# Tuning a nanobody against a phage tail assembly protein

A glutamate projects from one helix of a phage tail assembly protein from Acetobacteraceae, presenting a charge among alanines and other nonpolar residues. Our starting nanobody lays its CDR3 loop across it. Nothing here has been tested at the bench: structures and binding effects alike are computed.

Target: MSLDHPPHDHTPGNAMPPWLEVNPDHSITVRLSRPYILPDTTERSTVTLREPTVADQKAFMPSGPGANARQTAEAEARFLAALADGITPSFMDGLALRDYQRLQVAFGFFLD

Starting nanobody: QVQLVESGGGLVQAGGSLRLSCAASGRSFSLLSMGWFRQAQGKEREFVATISSDGGDTYYTNSVKGRFTISRDDATNTVYLQMNSLKPEDTAIYYCAAYYYLSLLNANSELLYRYWGQGTQVTVSS

Folding the sequences together gives this model.
């Protein structure tokens, strides 16, 4: 048996990251890399995404054929914000890219 | 589960062309954004190209722009990388990878990709 490519860090079946937890109600809680302070002075260090429905996808799909990369990215952020109770698109825009990426990764686990 | 299998690698002279294929099986191909990464001996694996799930957006690393074209065929659940004007520095193991339906934001980050192929060797001789 000849396997001549290097192994990568992904385990078989894509192991669950330590900052991600699937809840009994099928929502997913994501621990952020640092706390964020909201305008009302409360602190947020986690985001919980509820399981998306077909209605959610219809509501937040990018408009029109030929939507460009910017429009698609904006639609994605609004979609993720709609799944997260108490989260606005403005909060999403203020996340560090590494924390936004954590939400993108979490979304993939809904489709398993 | 999604399984990805690359093919089409091999030995080619500089200036030549190859087309890599990546056949996907399992869950709905139409929900997957698909990409290619490569790893040269002794180097970190690097992003090459990605294509969105609907095929409408593509993104390439600078060193391959104008030479490589990523495409997808949803009827056969296959993604392709057409590599033209190949150079010795393109020598690497090429990996097909996929992540679920999202924008191409952060598509150059390996962390986003949940599924990976075993890789196919491309060797470009001078």
């Amino acid at each position: 048996m000849s396997l001549d490519h290097p192994p990568h860090d992904h385990t078989p079946g894509n192991a669950m990251p330590p900052w991600l937890e699937v809840n009994p109600d099928h929502s997913i809680t994501v621990r952020l890399s640092r706390p964020y302070i909201l305008p009302d002075t409360t602190e947020r260090s986690t985001v919980t995404l509820r399981e998306p429905t077909v209605a959610d996808q219809k509501a937040f799909m990018p408009s029109g054929p030929g939507a460009n990369a910017r429009q698609t990215a904006e639609a994605e952020a609004r979609f993720l914000a709609a799944l997260a109770d108490g989260i606005t698109p403005s909060f999403m825009d203020g996340l560090a890219l590494r924390d936004y990426q954590r939400l993108q990764v979490a979304f993939g686990f809904f489709l398993d | 589960q999604v399984q990805l299998v690359e093919s089409g690698g091999g030995l080619v002279q500089a200036g030549g062309s190859l087309r890599l294929s990546c056949a996907a099986s399992g869950r709905s191909f139409s929900l997957l954004s698909m990409g290619w990464f490569r790893q040269a001996q002794g180097k970190e694996r690097e992003f090459v190209a990605t294509i969105s799930s609907d095929g409408g957006d593509t993104y390439y690393t600078n060193s391959v722009k104008g030479r490589f074209t990523i495409s997808r065929d949803d009827a056969t659940n296959t993604v392709y990388l057409q590599m033209n004007s190949l150079k010795p520095e393109d020598t690497a193991i090429y990996y097909c990878a996929a992540y679920y339906y999202l924008s191409l934001l952060n598509a150059n980050s390996e962390l986003l990709y949940r599924y990976w192929g075993q890789g196919t060797q491309v060797t470009v001789s001078s």

Numbering runs sequentially along each chain, not by an antibody scheme. The glutamate is target E76, and binder S103 hydrogen bonds to it. Each step makes one swap in the reference, the best design so far.

## Y115H

What happens when histidine replaces this CDR3 tyrosine?

Prediction: The swap is predicted to be neutral. Binder Y115 hydrogen bonds to target D112, whereas histidine only grazes target L111. That bond appears dispensable, and tyrosine stays.

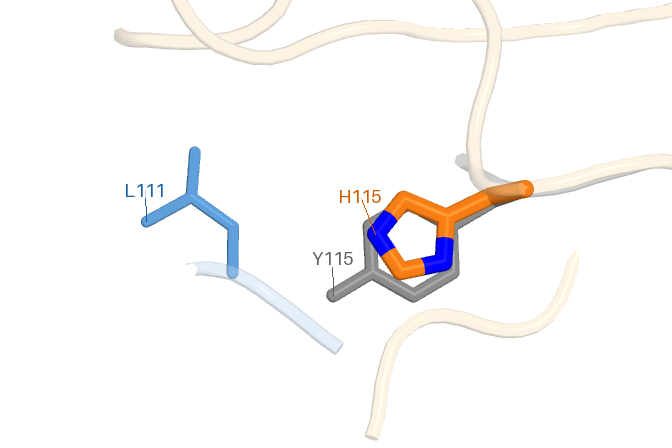
Y115H near target L111, with the old binder overlaid on the new pose: old side chain gray, new one orange, target residues blue. Each close-up shows one of several predicted models, with close polar atoms joined by dashes; the description keeps to bonds found in a majority of the models.

## S103Y

How does tyrosine fare in place of this CDR3 serine?

Prediction: It is predicted to diminish binding. Serine nestles against target T72, A73 and E76, hydrogen bonding to E76 through both side chain and backbone. Tyrosine yields no reliable pose, perhaps for lack of room.

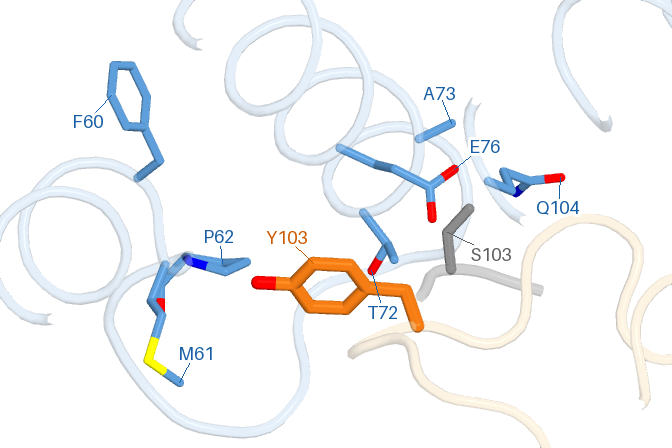
S103Y with target T72, A73, E76 and their neighbors.

## S103E

What about glutamate at the same position?

Prediction: S103E is predicted to be deleterious. The model cannot place this variant with confidence either. Glutamate would bring extra length and a like charge toward target E76, so both results suggest a need for something small. Serine stays.

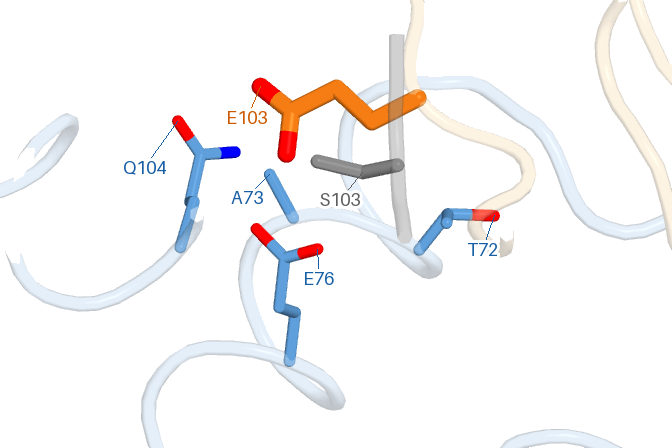
S103E with target T72, A73, E76 and Q104.

## Y101N

What does asparagine do in place of CDR3's Y101?

Prediction: The effect is predicted to be neutral. Tyrosine only brushes target Q57, M61, P62 and F107. The pose shifts, and asparagine brushes target E76 and Q104 instead. One loose fit seems to replace another, and the reference stands.

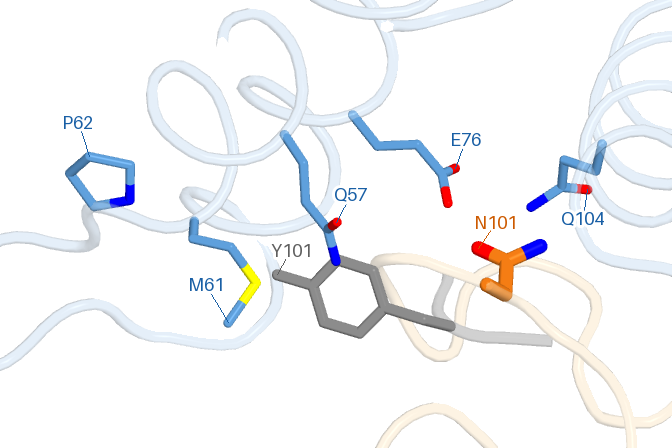
Y101N with target Q57, M61, P62, E76 and Q104.

## S109E

How does a negative charge at CDR3 position 109 fare?

Prediction: Binding is predicted to hold steady. Serine's hydrogen bond to target Q101 gives way to glutamate packing against that residue, while binder D57 loses contact with target A69. The trade offers no clear gain, so serine remains.

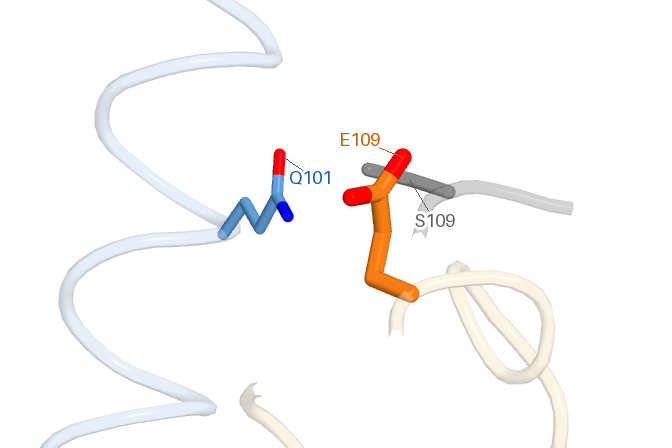
S109E beside target Q101.

## D57L

What if this CDR2 aspartate becomes leucine?

Prediction: The swap is predicted to boost binding. Aspartate rests on target A69, whose methyl group offers its charge no partner. Leucine covers both A69 and target N68, and probably suits the patch because it is easier to remove from water. L57 joins the reference.

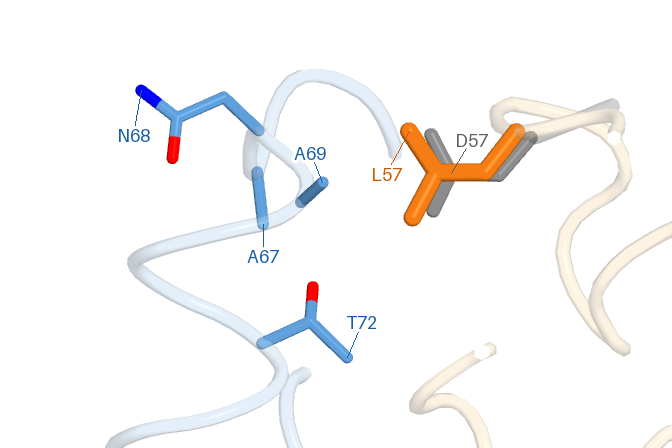
D57L with target A67, N68, A69 and T72.

## L102S

What follows from shrinking this CDR3 leucine to serine?

Prediction: L102S is predicted to be neutral. In the current reference, leucine lies against target P62, and serine does the same. Leucine's bulk apparently adds little, though the swap earns no place.

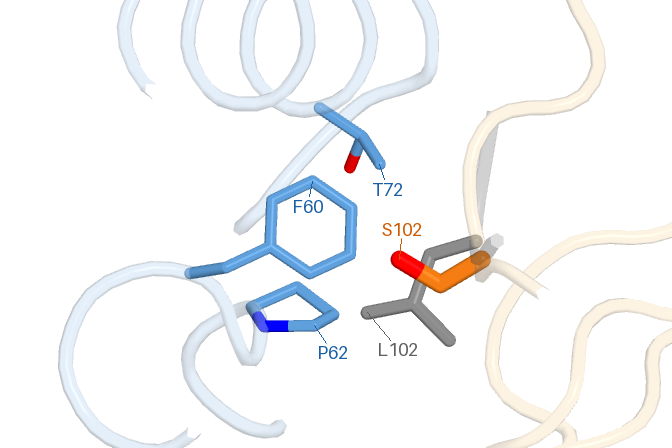
L102S with target F60, P62 and T72.

## R114I

How does isoleucine compare with this CDR3 arginine?

Prediction: It is predicted to be deleterious. Arginine forms a salt bridge with target D112, hydrogen bonds to target N14 and leans on target F109. Isoleucine leaves the pose uncertain, plausibly because it can supply neither polar interaction. Arginine is retained.

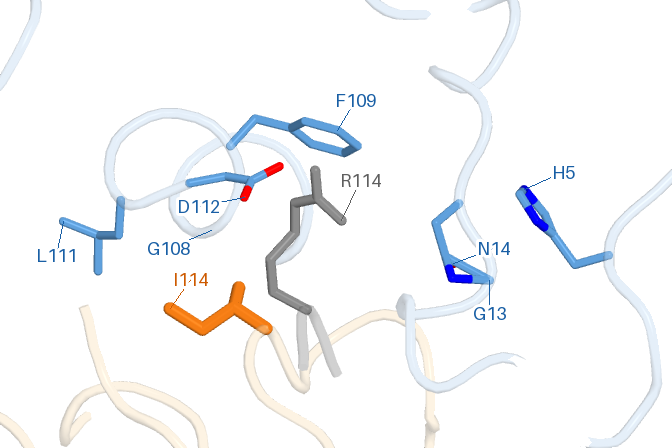
R114I with target N14, F109, D112 and nearby residues.

## L57W

What does tryptophan do at CDR2 position 57?

Prediction: This swap is predicted to diminish binding. Leucine sits on target N68 and A69, but no dependable pose emerges with tryptophan. The patch may welcome a nonpolar group only up to a certain size, and leucine stays.

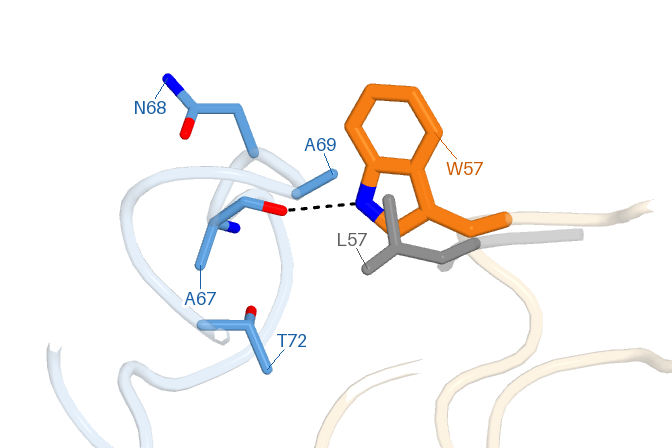
L57W with target A67, N68, A69 and T72.

## Y101L

How does leucine fare at CDR3 position 101?

Prediction: Y101L is predicted to be beneficial. In this reference, tyrosine meets target E76, F79 and F107. Leucine settles against target E76, Q104 and F107 in a shifted pose, although binder R27 loses a hydrogen bond to the backbone of target L111. A compact nonpolar group may fit better than a ring or the earlier polar asparagine. L101 is carried forward.

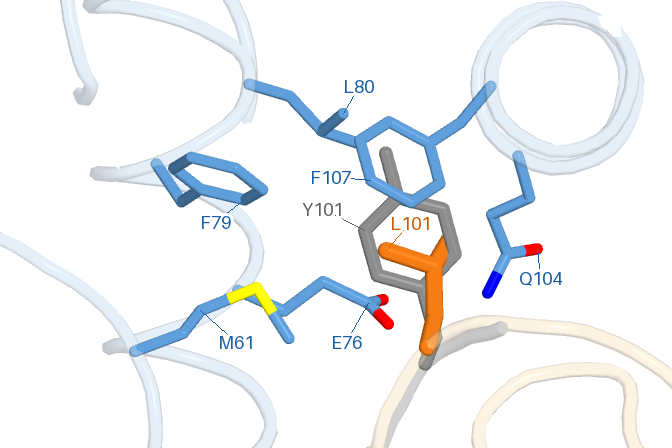
Y101L with target E76, F79, Q104, F107 and their neighbors.

## L111T

What happens when binder L111, in CDR3, becomes threonine?

Prediction: No real change in binding is predicted. Leucine only skims target Q101 and V105, while threonine makes firmer contact with Q101. That seems too little to matter, and the reference is unchanged.

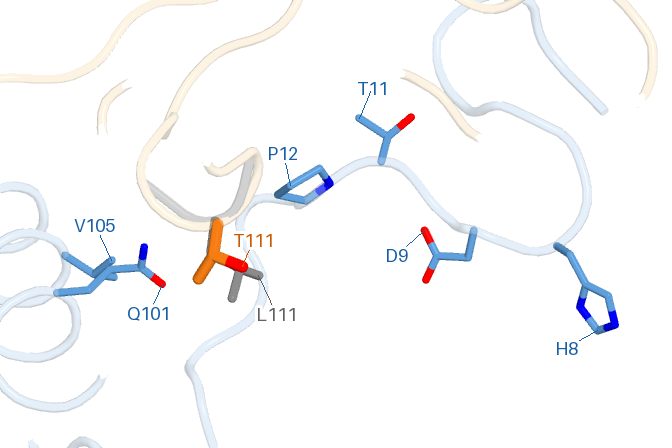
L111T with target Q101, V105 and nearby loop residues.

## L102P

What does proline do at CDR3 position 102?

Prediction: Proline is predicted to boost binding. The pose shifts, exchanging leucine's contact with target P62 for proline's with target T72 and E76, while binder Y100 leaves target G108. Since serine made no difference here, the gain may come from proline's ring constraining the loop. P102 enters the reference.

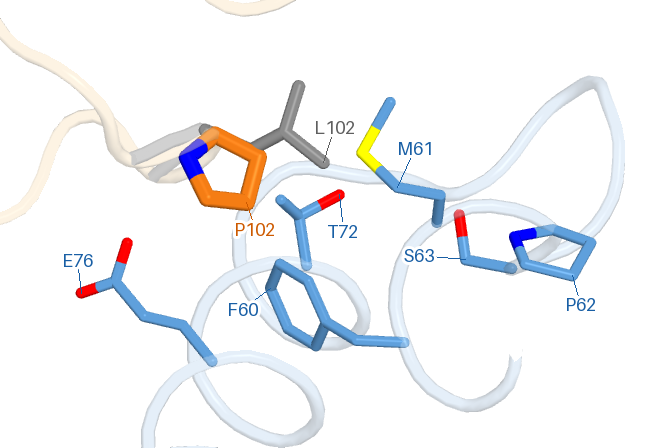
L102P with target P62, T72, E76 and their neighbors.

## L111G

What if binder position 111 has no side chain at all?

Prediction: The swap is predicted to be beneficial. Glycine, like leucine, hardly reaches target Q101 and V105, so the gains lie elsewhere. Binder Y100 regains target G108, binder L101 reaches target L80, and binder L112 meets target Q101. Glycine may allow a backbone shape that leucine and threonine resist. G111 is kept.

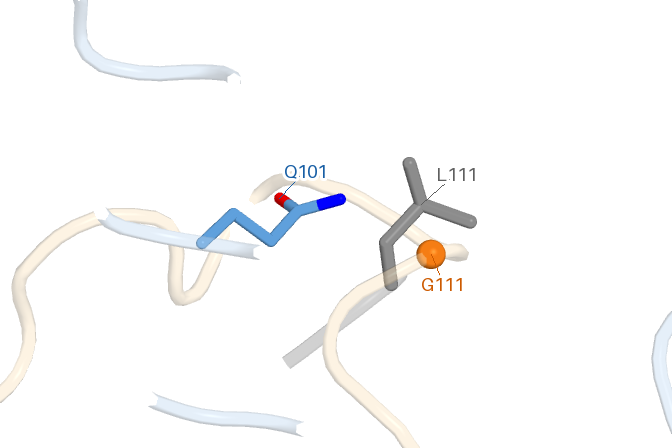
L111G beside target Q101.

## N106S

How does serine compare with this CDR3 asparagine?

Prediction: N106S is predicted to diminish binding. Asparagine hydrogen bonds to target Q104 and the backbone of target L97, and rests on target Q101. Serine, probably too short to bridge them, only grazes the glutamines. Binder P102 also loses target E76, and binder S103 loses target T72 and A73. Asparagine stays.

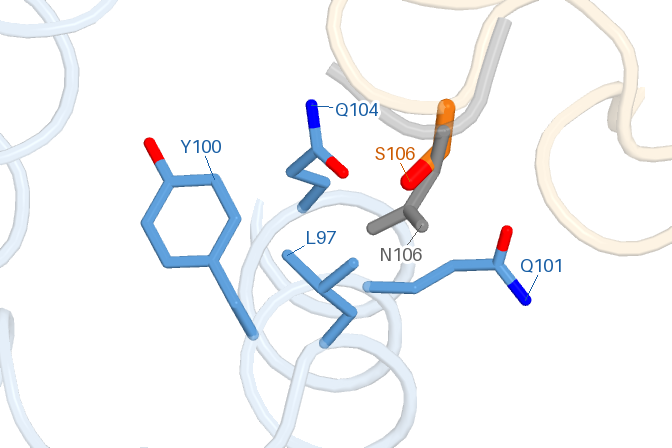
N106S with target L97, Y100, Q101 and Q104.

## L112F

What does phenylalanine do in place of CDR3's L112?

Prediction: It is predicted to be strongly deleterious. The ring keeps leucine's contacts with target Q101 and Q104 and adds target V105. However, the pose shifts, and binder S103 loses its packing on target T72 and A73 and its side-chain hydrogen bond to E76. The extra bulk may lever the loop out of position, and leucine remains.

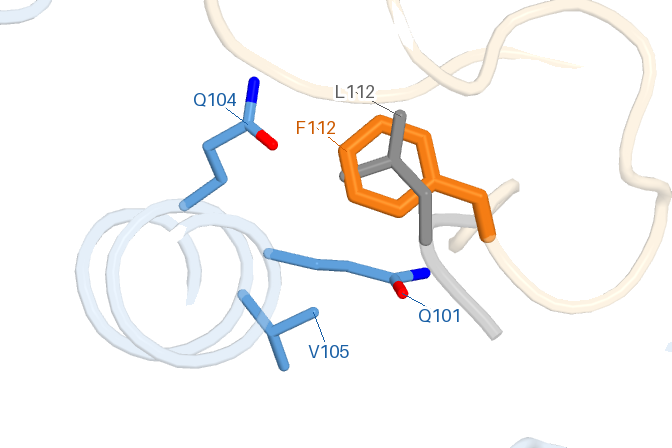
L112F with target Q101, Q104 and V105.

## L101F

How does phenylalanine fare at CDR3 position 101?

Prediction: The swap is predicted to diminish binding sharply. Both residues contact target E76, F79, L80, Q104 and F107, but the pose moves. Binder Y100 loses target F107, binder P102 loses E76, and binder S103 loses its backbone hydrogen bond to E76. As leucine also outdid tyrosine, a ring seems to fit here at its neighbors' expense. Leucine stays.

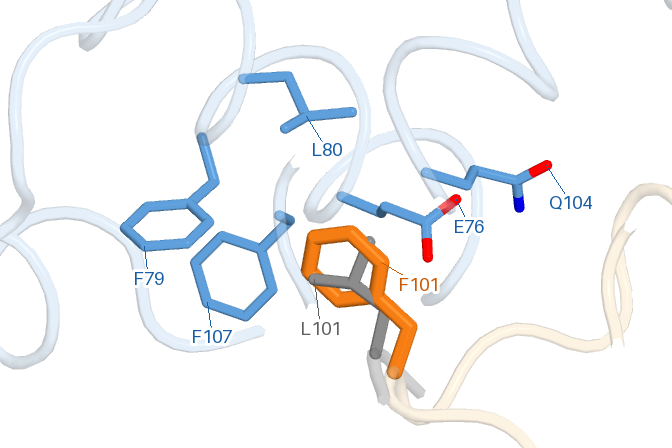
L101F with target E76, F79, L80, Q104 and F107.

## The resulting design

The best design carries D57L, Y101L, L102P and L111G. It is predicted to bind far better than the start, with a confidently modelled interface.

Final nanobody: QVQLVESGGGLVQAGGSLRLSCAASGRSFSLLSMGWFRQAQGKEREFVATISSDGGLTYYTNSVKGRFTISRDDATNTVYLQMNSLKPEDTAIYYCAAYYLPSLLNANSEGLYRYWGQGTQVTVSS

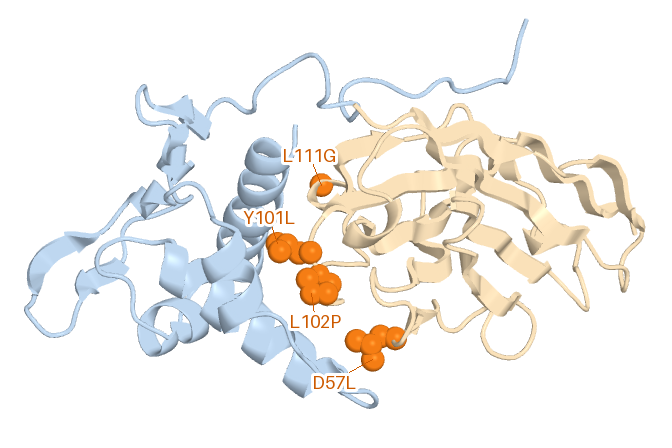
The final complex, with the target pale blue, the binder pale orange and side chains that differ from the start as orange spheres.

## What this target wants

The predictions favor small or well-matched polar residues at the anchors: binder S103 against target E76, binder N106 between target Q104 and the L97 backbone, and binder R114 paired with target D112.

Around them, the models prefer medium-sized nonpolar side chains. Binder L57 covers target N68 and A69, binder L101 sits among target F79, L80 and F107, and binder L112 rests on target Q101 and Q104. Proline at binder 102 and glycine at binder 111 are also favored, probably for the shape they give CDR3. Binder positions 109 and 115 each tolerate the one alternative tried.

The predictions argue against aromatic rings at binder 57, 101, 103 and 112, glutamate at 103, shortening N106 and removing the charge of R114. Judge each swap by the whole loop, since a side chain can keep its own contacts while its neighbors lose theirs.